# Reshaping a minibinder against an anti-sigma factor antagonist

An arginine on a short loop, flanked by helices bearing both greasy and acidic side chains, marked this site on an anti-sigma factor antagonist from Pseudomonadota. Facing it was a 67-residue helical minibinder.

Target sequence: MELRTEESGEVLTLSPRGRIDHTNCDQFLAAIQPHVDRCGGAGVQLVFDLSELEYISSAGLRCFLMAAKQVKPRGGTVAVAAMNPIVHEIFEISRFHLVFPIFATVSEALEQLSRQAPTQGRS

Starting binder: EDLMEALLAALESGSPEWKKLAKELMKSIKEEFKKRSKNSGNGKYKVIFAIVVNLVYLIVSEFPSDN

Structure prediction before any mutation:
Amino acid sequence: MELRTEESGEVLTLSPRGRIDHTNCDQFLAAIQPHVDRCGGAGVQLVFDLSELEYISSAGLRCFLMAAKQVKPRGGTVAVAAMNPIVHEIFEISRFHLVFPIFATVSEALEQLSRQAPTQGRS
Amino acid sequence: EDLMEALLAALESGSPEWKKLAKELMKSIKEEFKKRSKNSGNGKYKVIFAIVVNLVYLIVSEFPSDN
Repeated sequence: MELRTEESGEVLTLSPRGRIDHTNCDQFLAAIQPHVDRCGGAGVQLVFDLSELEYISSAGLRCFLMAAKQVKPRGGTVAVAAMNPIVHEIFEISRFHLVFPIFATVSEALEQLSRQAPTQGRS
Repeated sequence: EDLMEALLAALESGSPEWKKLAKELMKSIKEEFKKRSKNSGNGKYKVIFAIVVNLVYLIVSEFPSDN
């Protein structure tokens, strides 16, 4: 499992590749934690680009839930985008579509989160 | 209606409601699984259901609660 990161203004996109399961979930959580720490308030917003994620287990889903748990009290957003059909069904059956804003594409997620960013943040 | 978030909040606060919320969440998951199994192929949903049931177990087991 590899994780790519990209910053675009106030949005940080995290792009895991391959599988997230019990063999690497601690590694995944450790890799995203510095970015989760930056999310919220006047910090960045997070988008997970799941277009290259082929599979996620219970341990992987827990990592996403822990990220949301840390970010929501700080007023941040953790969005999920570009899931394949199997991962999407896992998120829906787990009721994660009620926890995370879901977008069909990363572009839609970036557009939506940019609207939430304070365009007049000088006041 | 956001049973996953409600369960997490109850576990974090030590509220005895977590047991009831966990039961309601599992019921919601089972109902959603049954609907999807009826409307599409059934093989993949066994694996998906197992993943989601185990997630609820992992969440509950991580909070030190005797309430």

Nothing here was measured: structures were predicted, and binding outcomes reflect how a model scored each mutant's interface. Every mutant was built from, and compared with, the best design up to that point, called the parent sequence. All changes were made in the binder.

## p.Glu32Phe

Glu32, in the binder's second helix, formed a salt bridge with that loop arginine, the target's Arg95. With phenylalanine in its place, predicted affinity fell sharply, and no reliable complex emerged. The ring may have been too bulky here, besides giving up the charge pair.

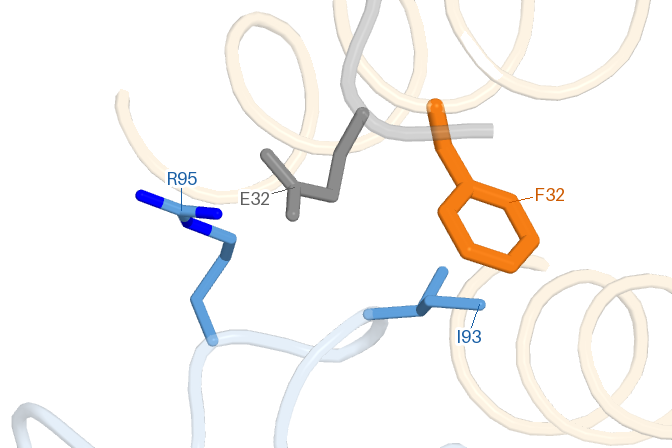
The p.Glu32Phe change, overlaid on the parent's pose near Ile93 and Arg95, with the old side chain gray, the new one orange and target residues blue. Only one of the repeated predictions is pictured each time, with dashes for its possible hydrogen bonds; the text counts only contacts that most of the models share.

## p.Tyr45Thr

In the third helix, Tyr45 hydrogen-bonded to the target's Glu89 and lay against Glu89 and Ile93. Threonine left predicted affinity essentially unchanged and was not kept. The hydrogen bond survived without the ring's packing, while binder Leu8 gained contact with the target's Met66 and Lys69, perhaps compensating.

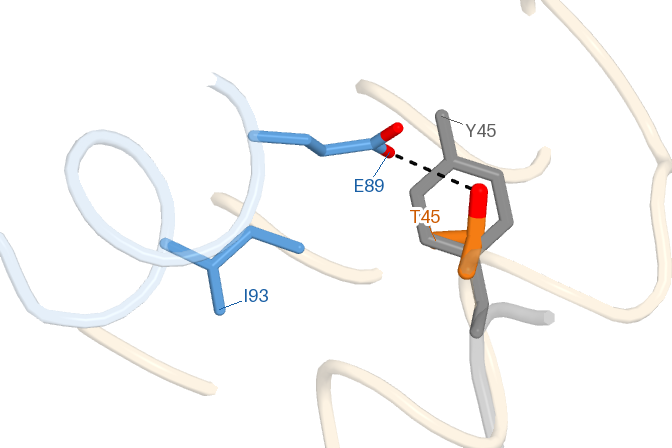
The p.Tyr45Thr change beside target Glu89 and Ile93.

## p.Asp2Glu, p.Glu32Gly and p.Val52Thr

Asp2, in the binder's opening loop, touched the target's Leu98; Glu32 paired with Arg95; and third-helix Val52 rested on Ile93 and Ser94. The combination was computed to be strongly unfavorable, with no dependable binding arrangement. Glycine can loosen a helix, and threonine brought a hydroxyl into a largely greasy contact, but blame could not be assigned.

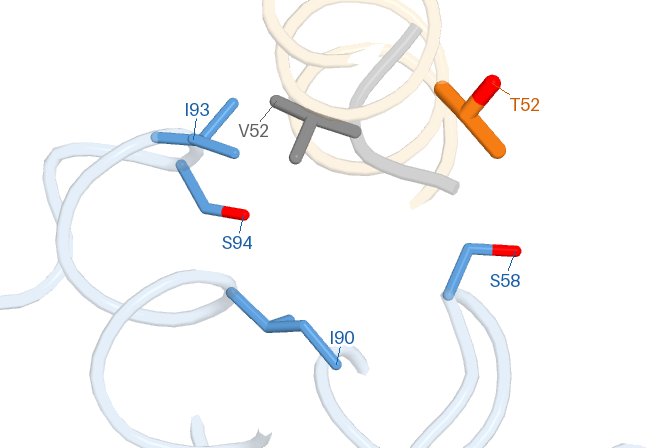
The p.Val52Thr change among target Ser58, Ile90, Ile93 and Ser94.

## p.Val52Met

Here only Val52, seated against the target's Ile93 and Ser94, was replaced. The mutant was far inferior by the score and could not be placed with confidence. Methionine is also hydrophobic, so its extra length was the likelier problem.

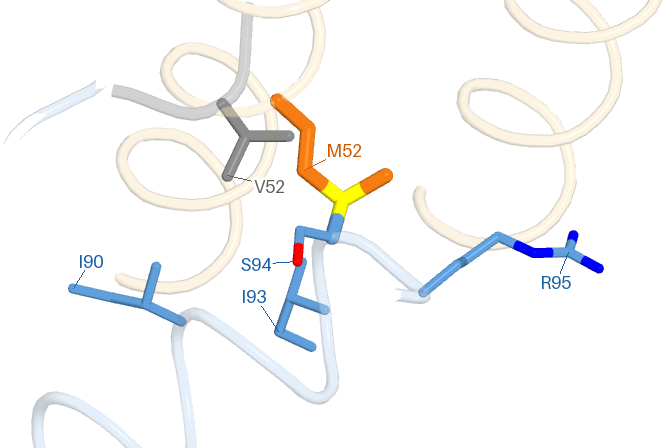
The p.Val52Met change near target Ile90, Ile93, Ser94 and Arg95.

## p.Ser28Trp, p.Ile29Asp and p.Tyr45Ile

In the second helix, Ser28 grazed the target's Arg95 and Ile29 grazed Ile93, while Tyr45 held Glu89 and Ile93 from the third. Predicted affinity fell steeply, leaving the complex uncertain. Tryptophan's bulk, a charge replacing a hydrophobic residue, or the missing hydroxyl at position 45 could each have contributed.

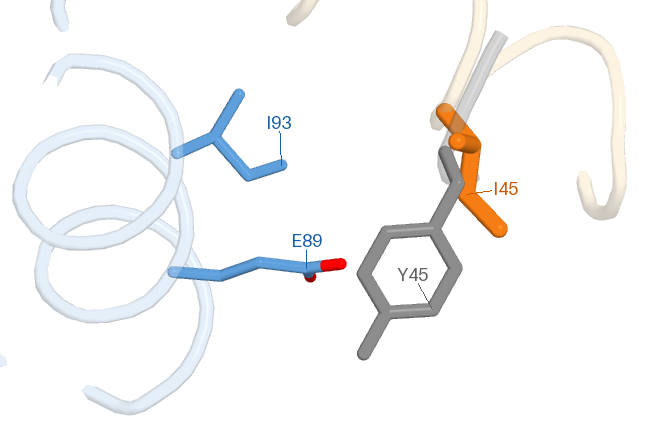
The p.Tyr45Ile change beside target Glu89 and Ile93.

## p.Asp2Phe

Asp2 lay against the target's Leu98. Exchanging it for phenylalanine was computed to be favorable, and this mutant became the parent sequence. The ring reached Leu65, Arg95, Phe96 and Val99, although binder Met4 lost Phe96 and binder Glu12 lost its packing on Lys69. Removing a charge from beside a hydrophobic patch may have helped as much as adding the ring.

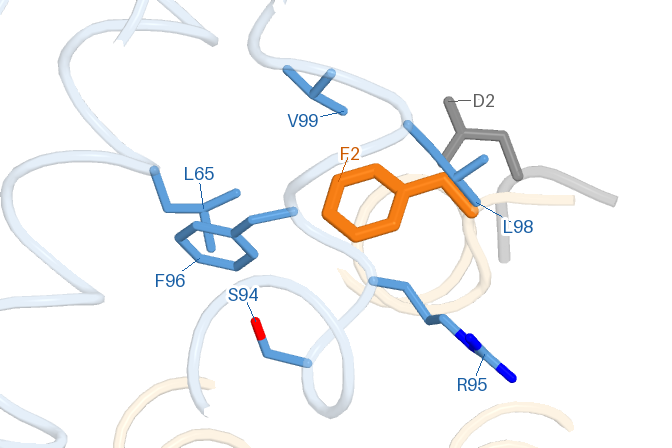
The p.Asp2Phe change with target Leu65, Arg95, Phe96, Leu98 and Val99.

## p.Leu58Glu

The binder's Leu58, in the third helix, leaned on the target's Ser58. With glutamate there, predicted affinity fell, and leucine stayed. The new carboxylate hydrogen-bonded to Ser58, but binder Ile51 lost its backbone hydrogen bond to the same serine. One polar contact had apparently been traded for another, at the price of nonpolar packing.

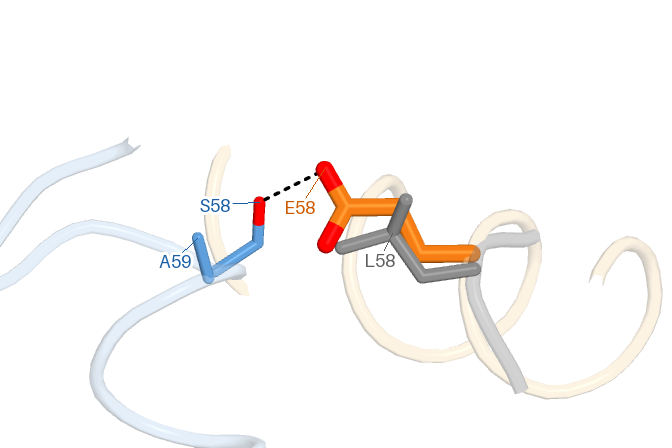
The p.Leu58Glu change next to target Ser58 and Ala59.

## p.Leu55Ala

Leu55 extended from the third helix to the target's Leu61, Arg62 and Phe96. Trimming it to alanine proved strongly unfavorable in the computation, and no trustworthy complex was found. In this parent sequence, the leucine probably filled space that the surrounding residues could not close.

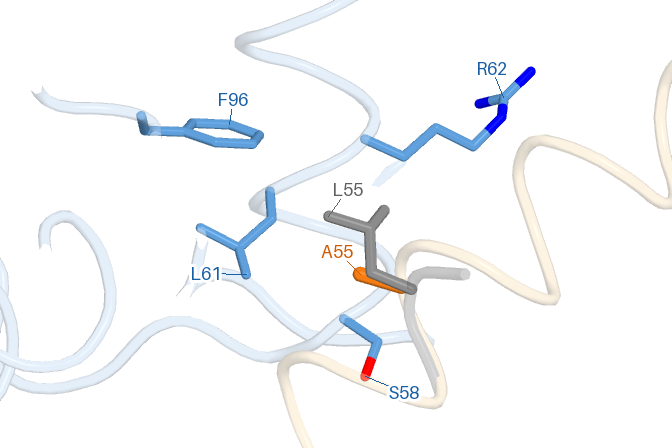
The p.Leu55Ala change facing target Ser58, Leu61, Arg62 and Phe96.

## p.Val52Gln

Val52 still sat on the target's Ile93 and Ser94. The glutamine mutant was much inferior by the score, with no clear mode of binding. Like methionine, glutamine is longer than valine, which again suggested a cramped site, and its amide would be costly to bury.

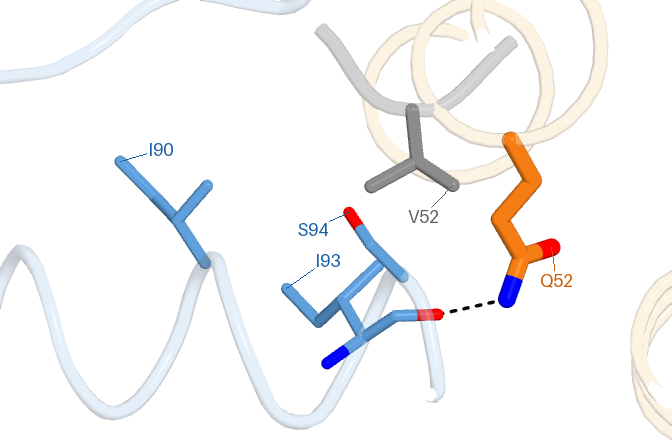
The p.Val52Gln change near target Ile90, Ile93 and Ser94.

## p.Arg36Lys

From the second helix, Arg36 formed salt bridges with the target's Glu89 and Glu92 and packed against Glu92 and Ile93. Lysine sent predicted affinity far down and left the binder's placement unresolved. Positive charge alone was apparently insufficient: arginine's broad guanidinium group can span neighboring carboxylates more readily than lysine's amine.

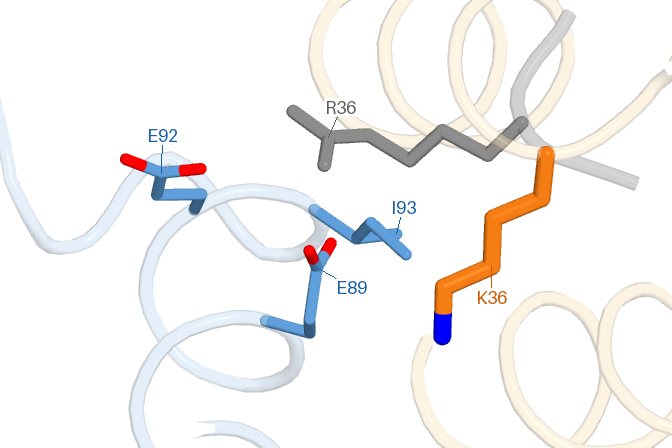
The p.Arg36Lys change, overlaid on the parent's pose by target Glu89, Glu92 and Ile93.

## p.Phe2Ser

Phe2 covered the target's Leu65, Arg95, Phe96 and Val99. Predicted affinity rose when serine replaced it, giving a new parent sequence. Ser2 touched Leu98, binder Glu5 packed on Val99, and binder Ser28 hydrogen-bonded to Arg95, though Glu32 now lay near the target's like-charged Glu92. Since both phenylalanine and serine outdid aspartate, shedding the charge may have been the shared benefit, with the smaller residue leaving Arg95 more room.

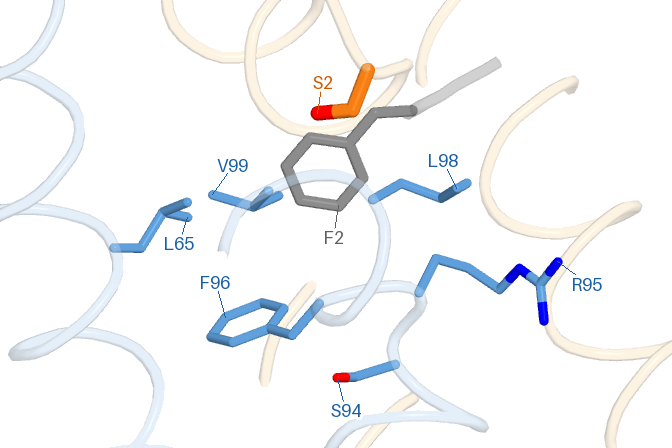
The p.Phe2Ser change with target Leu65, Arg95, Phe96, Leu98 and Val99.

## p.Val52Ala

Next, Val52 was shortened where it met the target's Ile93 and Ser94. This mutant was superior by the score and was carried forward. Alanine kept both contacts, while binder Met4 gained Val99 and binder Leu25 gained Arg95. A lone methyl group plausibly let the helices settle closer, consistent with the poor showing of longer side chains.

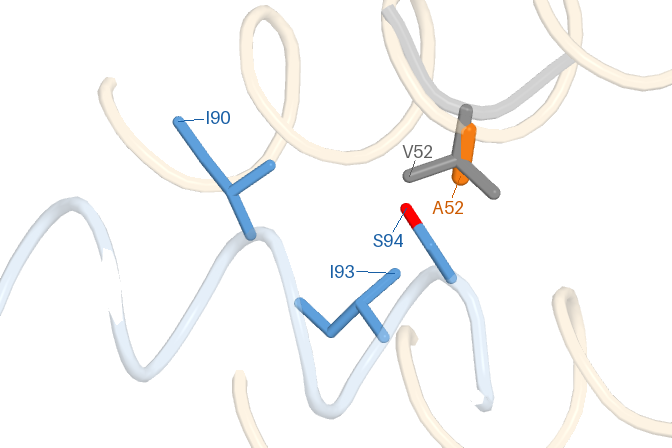
The p.Val52Ala change near target Ile90, Ile93 and Ser94.

## p.Glu32Ala, p.Leu55Ala and p.Phe63Tyr

Glu32 touched the target's Ile93 and bridged to Arg95, but sat close to Glu92. Leu55 contacted Ser58, Leu61, Arg62 and Phe96, and Phe63, in the binder's closing loop, had no consistent target partner. Together the changes were computed to be favorable, and all three entered the parent sequence.

Ala32 packed on Arg95, Ala55 touched only Ser58, and Tyr63 brushed Lys69. Binder Ile29 gained Ser94, and binder Leu58 gained Ala59. Relief of charge repulsion may have helped, but no change could be credited alone. Alanine at position 55 had been damaging earlier, so its effect seemed to depend on context, perhaps on Ala52 now sitting one helical turn away.

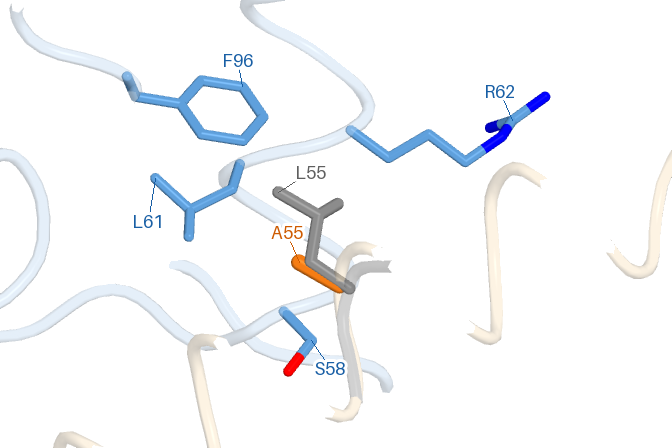
The p.Leu55Ala change facing target Ser58, Leu61, Arg62 and Phe96.

## p.Phe33Asp

Phe33, in the second helix, only skimmed the target's Ile93. Aspartate there caused a large fall in predicted affinity, and no convincing complex remained. So slight a contact did not explain the loss; the ring may have supported the binder's own core.

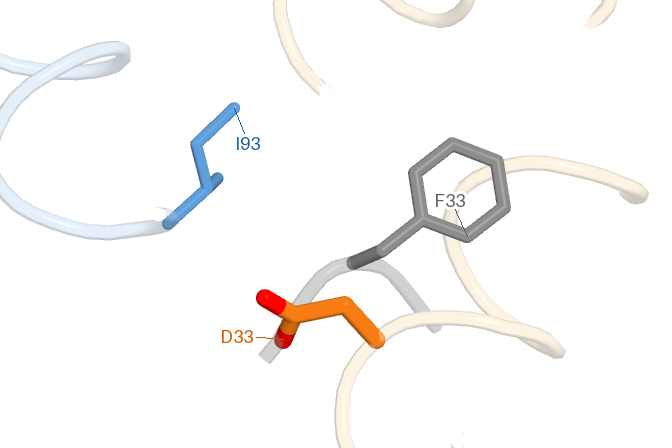
The p.Phe33Asp change near target Ile93.

## p.Ile51Lys

Third-helix Ile51 nestled against the target's Tyr55, Ser57 and Ile90, and made a backbone hydrogen bond with Ser58. By the score, the lysine mutant was far inferior, and its position on the target was unreliable. A charged amine was probably a poor fit for a pocket with no acidic partner among these residues.

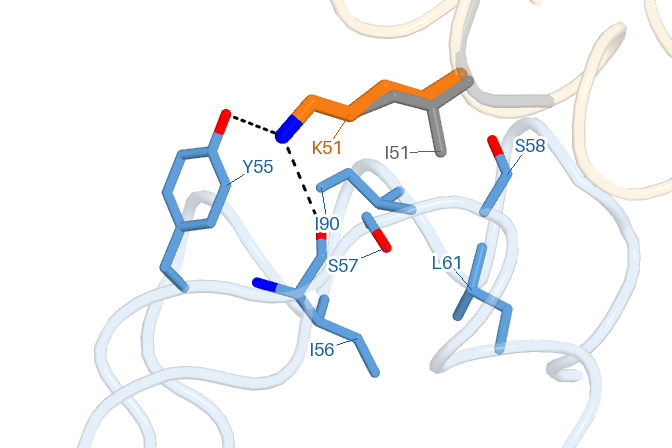
The p.Ile51Lys change among target Tyr55, Ser57, Ser58, Leu61 and Ile90.

## p.Ser2Tyr, p.Ala52Leu and p.Glu62Leu

Ser2 touched the target's Leu98, Ala52 rested on Ile93 and Ser94, and Glu62, late in the third helix, formed a salt bridge with the target's Arg62. The set was computed to be highly unfavorable and yielded no credible complex. Crowding at position 52 would match the earlier mutants, but the lost salt bridge or the tyrosine could also have mattered.

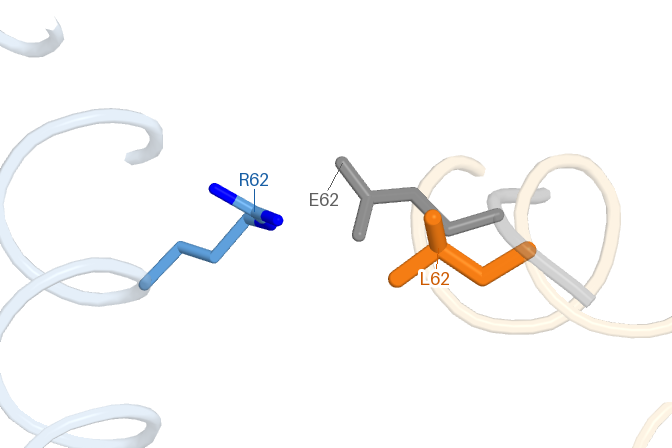
The p.Glu62Leu change, overlaid on the parent's pose beside target Arg62.

## p.Met4Val

Met4, in the first helix, lay on the target's Leu65, Phe96 and Val99. Predicted affinity held about level with valine, and the parent sequence stood. Val4 kept those partners and added Arg95, while binder Ile29 reached Ile93 and binder Ile59 reached Phe96. Either hydrophobic residue seemed adequate for this patch.

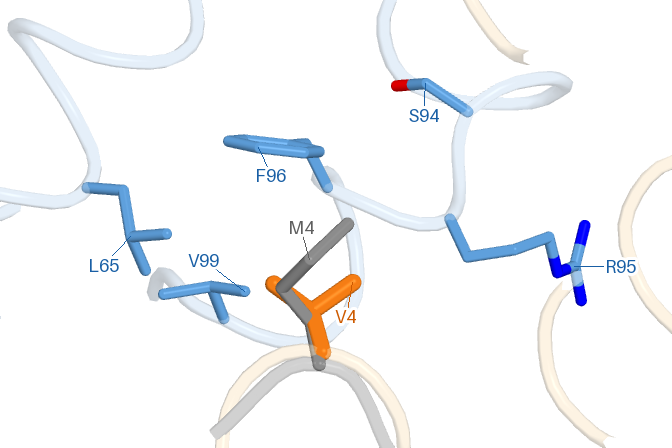
The p.Met4Val change with target Leu65, Arg95, Phe96 and Val99.

## p.Met26Leu

Met26, in the second helix, made no lasting contact with the target. Leucine was computed to be roughly neutral and was not adopted. It too stayed clear of the target, and a new contact between binder Ile29 and the target's Ile93 made no evident difference.

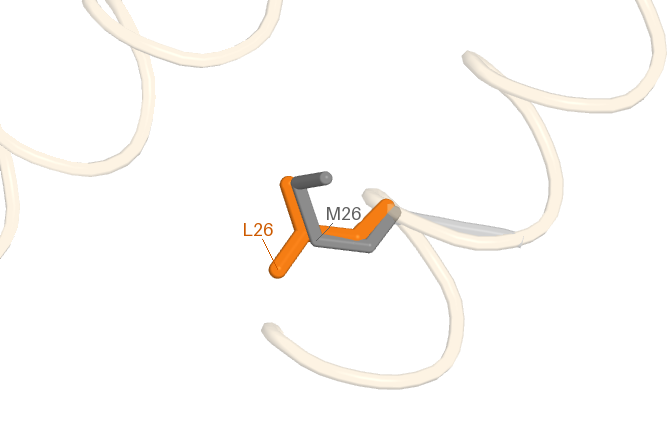
The p.Met26Leu change, with no target residue close enough to draw.

## The resulting design

The best design overall carried p.Asp2Ser, p.Glu32Ala, p.Val52Ala, p.Leu55Ala and p.Phe63Tyr. Its predicted affinity was far above that of the start, and its interface was modelled with confidence.

Final binder: ESLMEALLAALESGSPEWKKLAKELMKSIKEAFKKRSKNSGNGKYKVIFAIAVNAVYLIVSEYPSDN

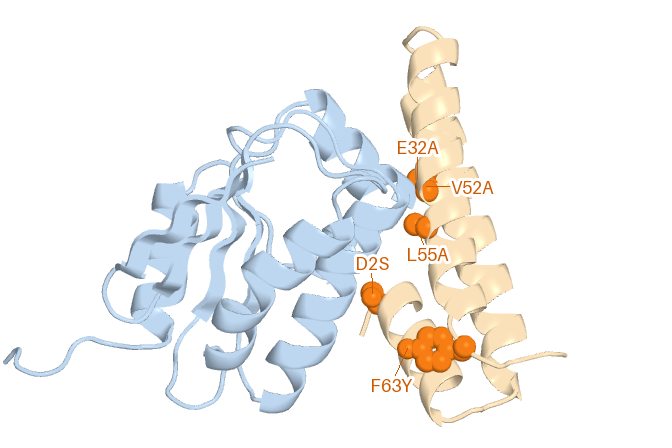
The whole final complex, with the target pale blue, the binder pale orange and side chains that differ from the start as orange spheres.

## What the target wanted

The predictions favored a close-fitting hydrophobic center. Binder Ile51 and Ile48 covered the target's Ile90 and its neighbors, while position 52, against Ile93 and Ser94, did best as alanine. Position 58 preferred leucine to glutamate, and position 4 accepted methionine or valine against Leu65, Phe96 and Val99.

Around that center, the favored design kept arginine at position 36 for the target's Glu89 and Glu92, and a hydroxyl-bearing residue at 45 for Glu89. Binder Glu5, Glu12 and Glu62 paired with Lys72, Lys69 and Arg62, though none was tested alone. The target's Arg95 ended up cradled by Leu25, Ser28, Ile29 and Ala32 without a salt bridge, and position 2 fared best as small, neutral serine.

The predictions argued against longer side chains at 52, phenylalanine at 32, lysine at 36 or 51, and aspartate at 33. Alanine at 55 was favored only in company with other changes, so it should not be assumed to transfer to another background.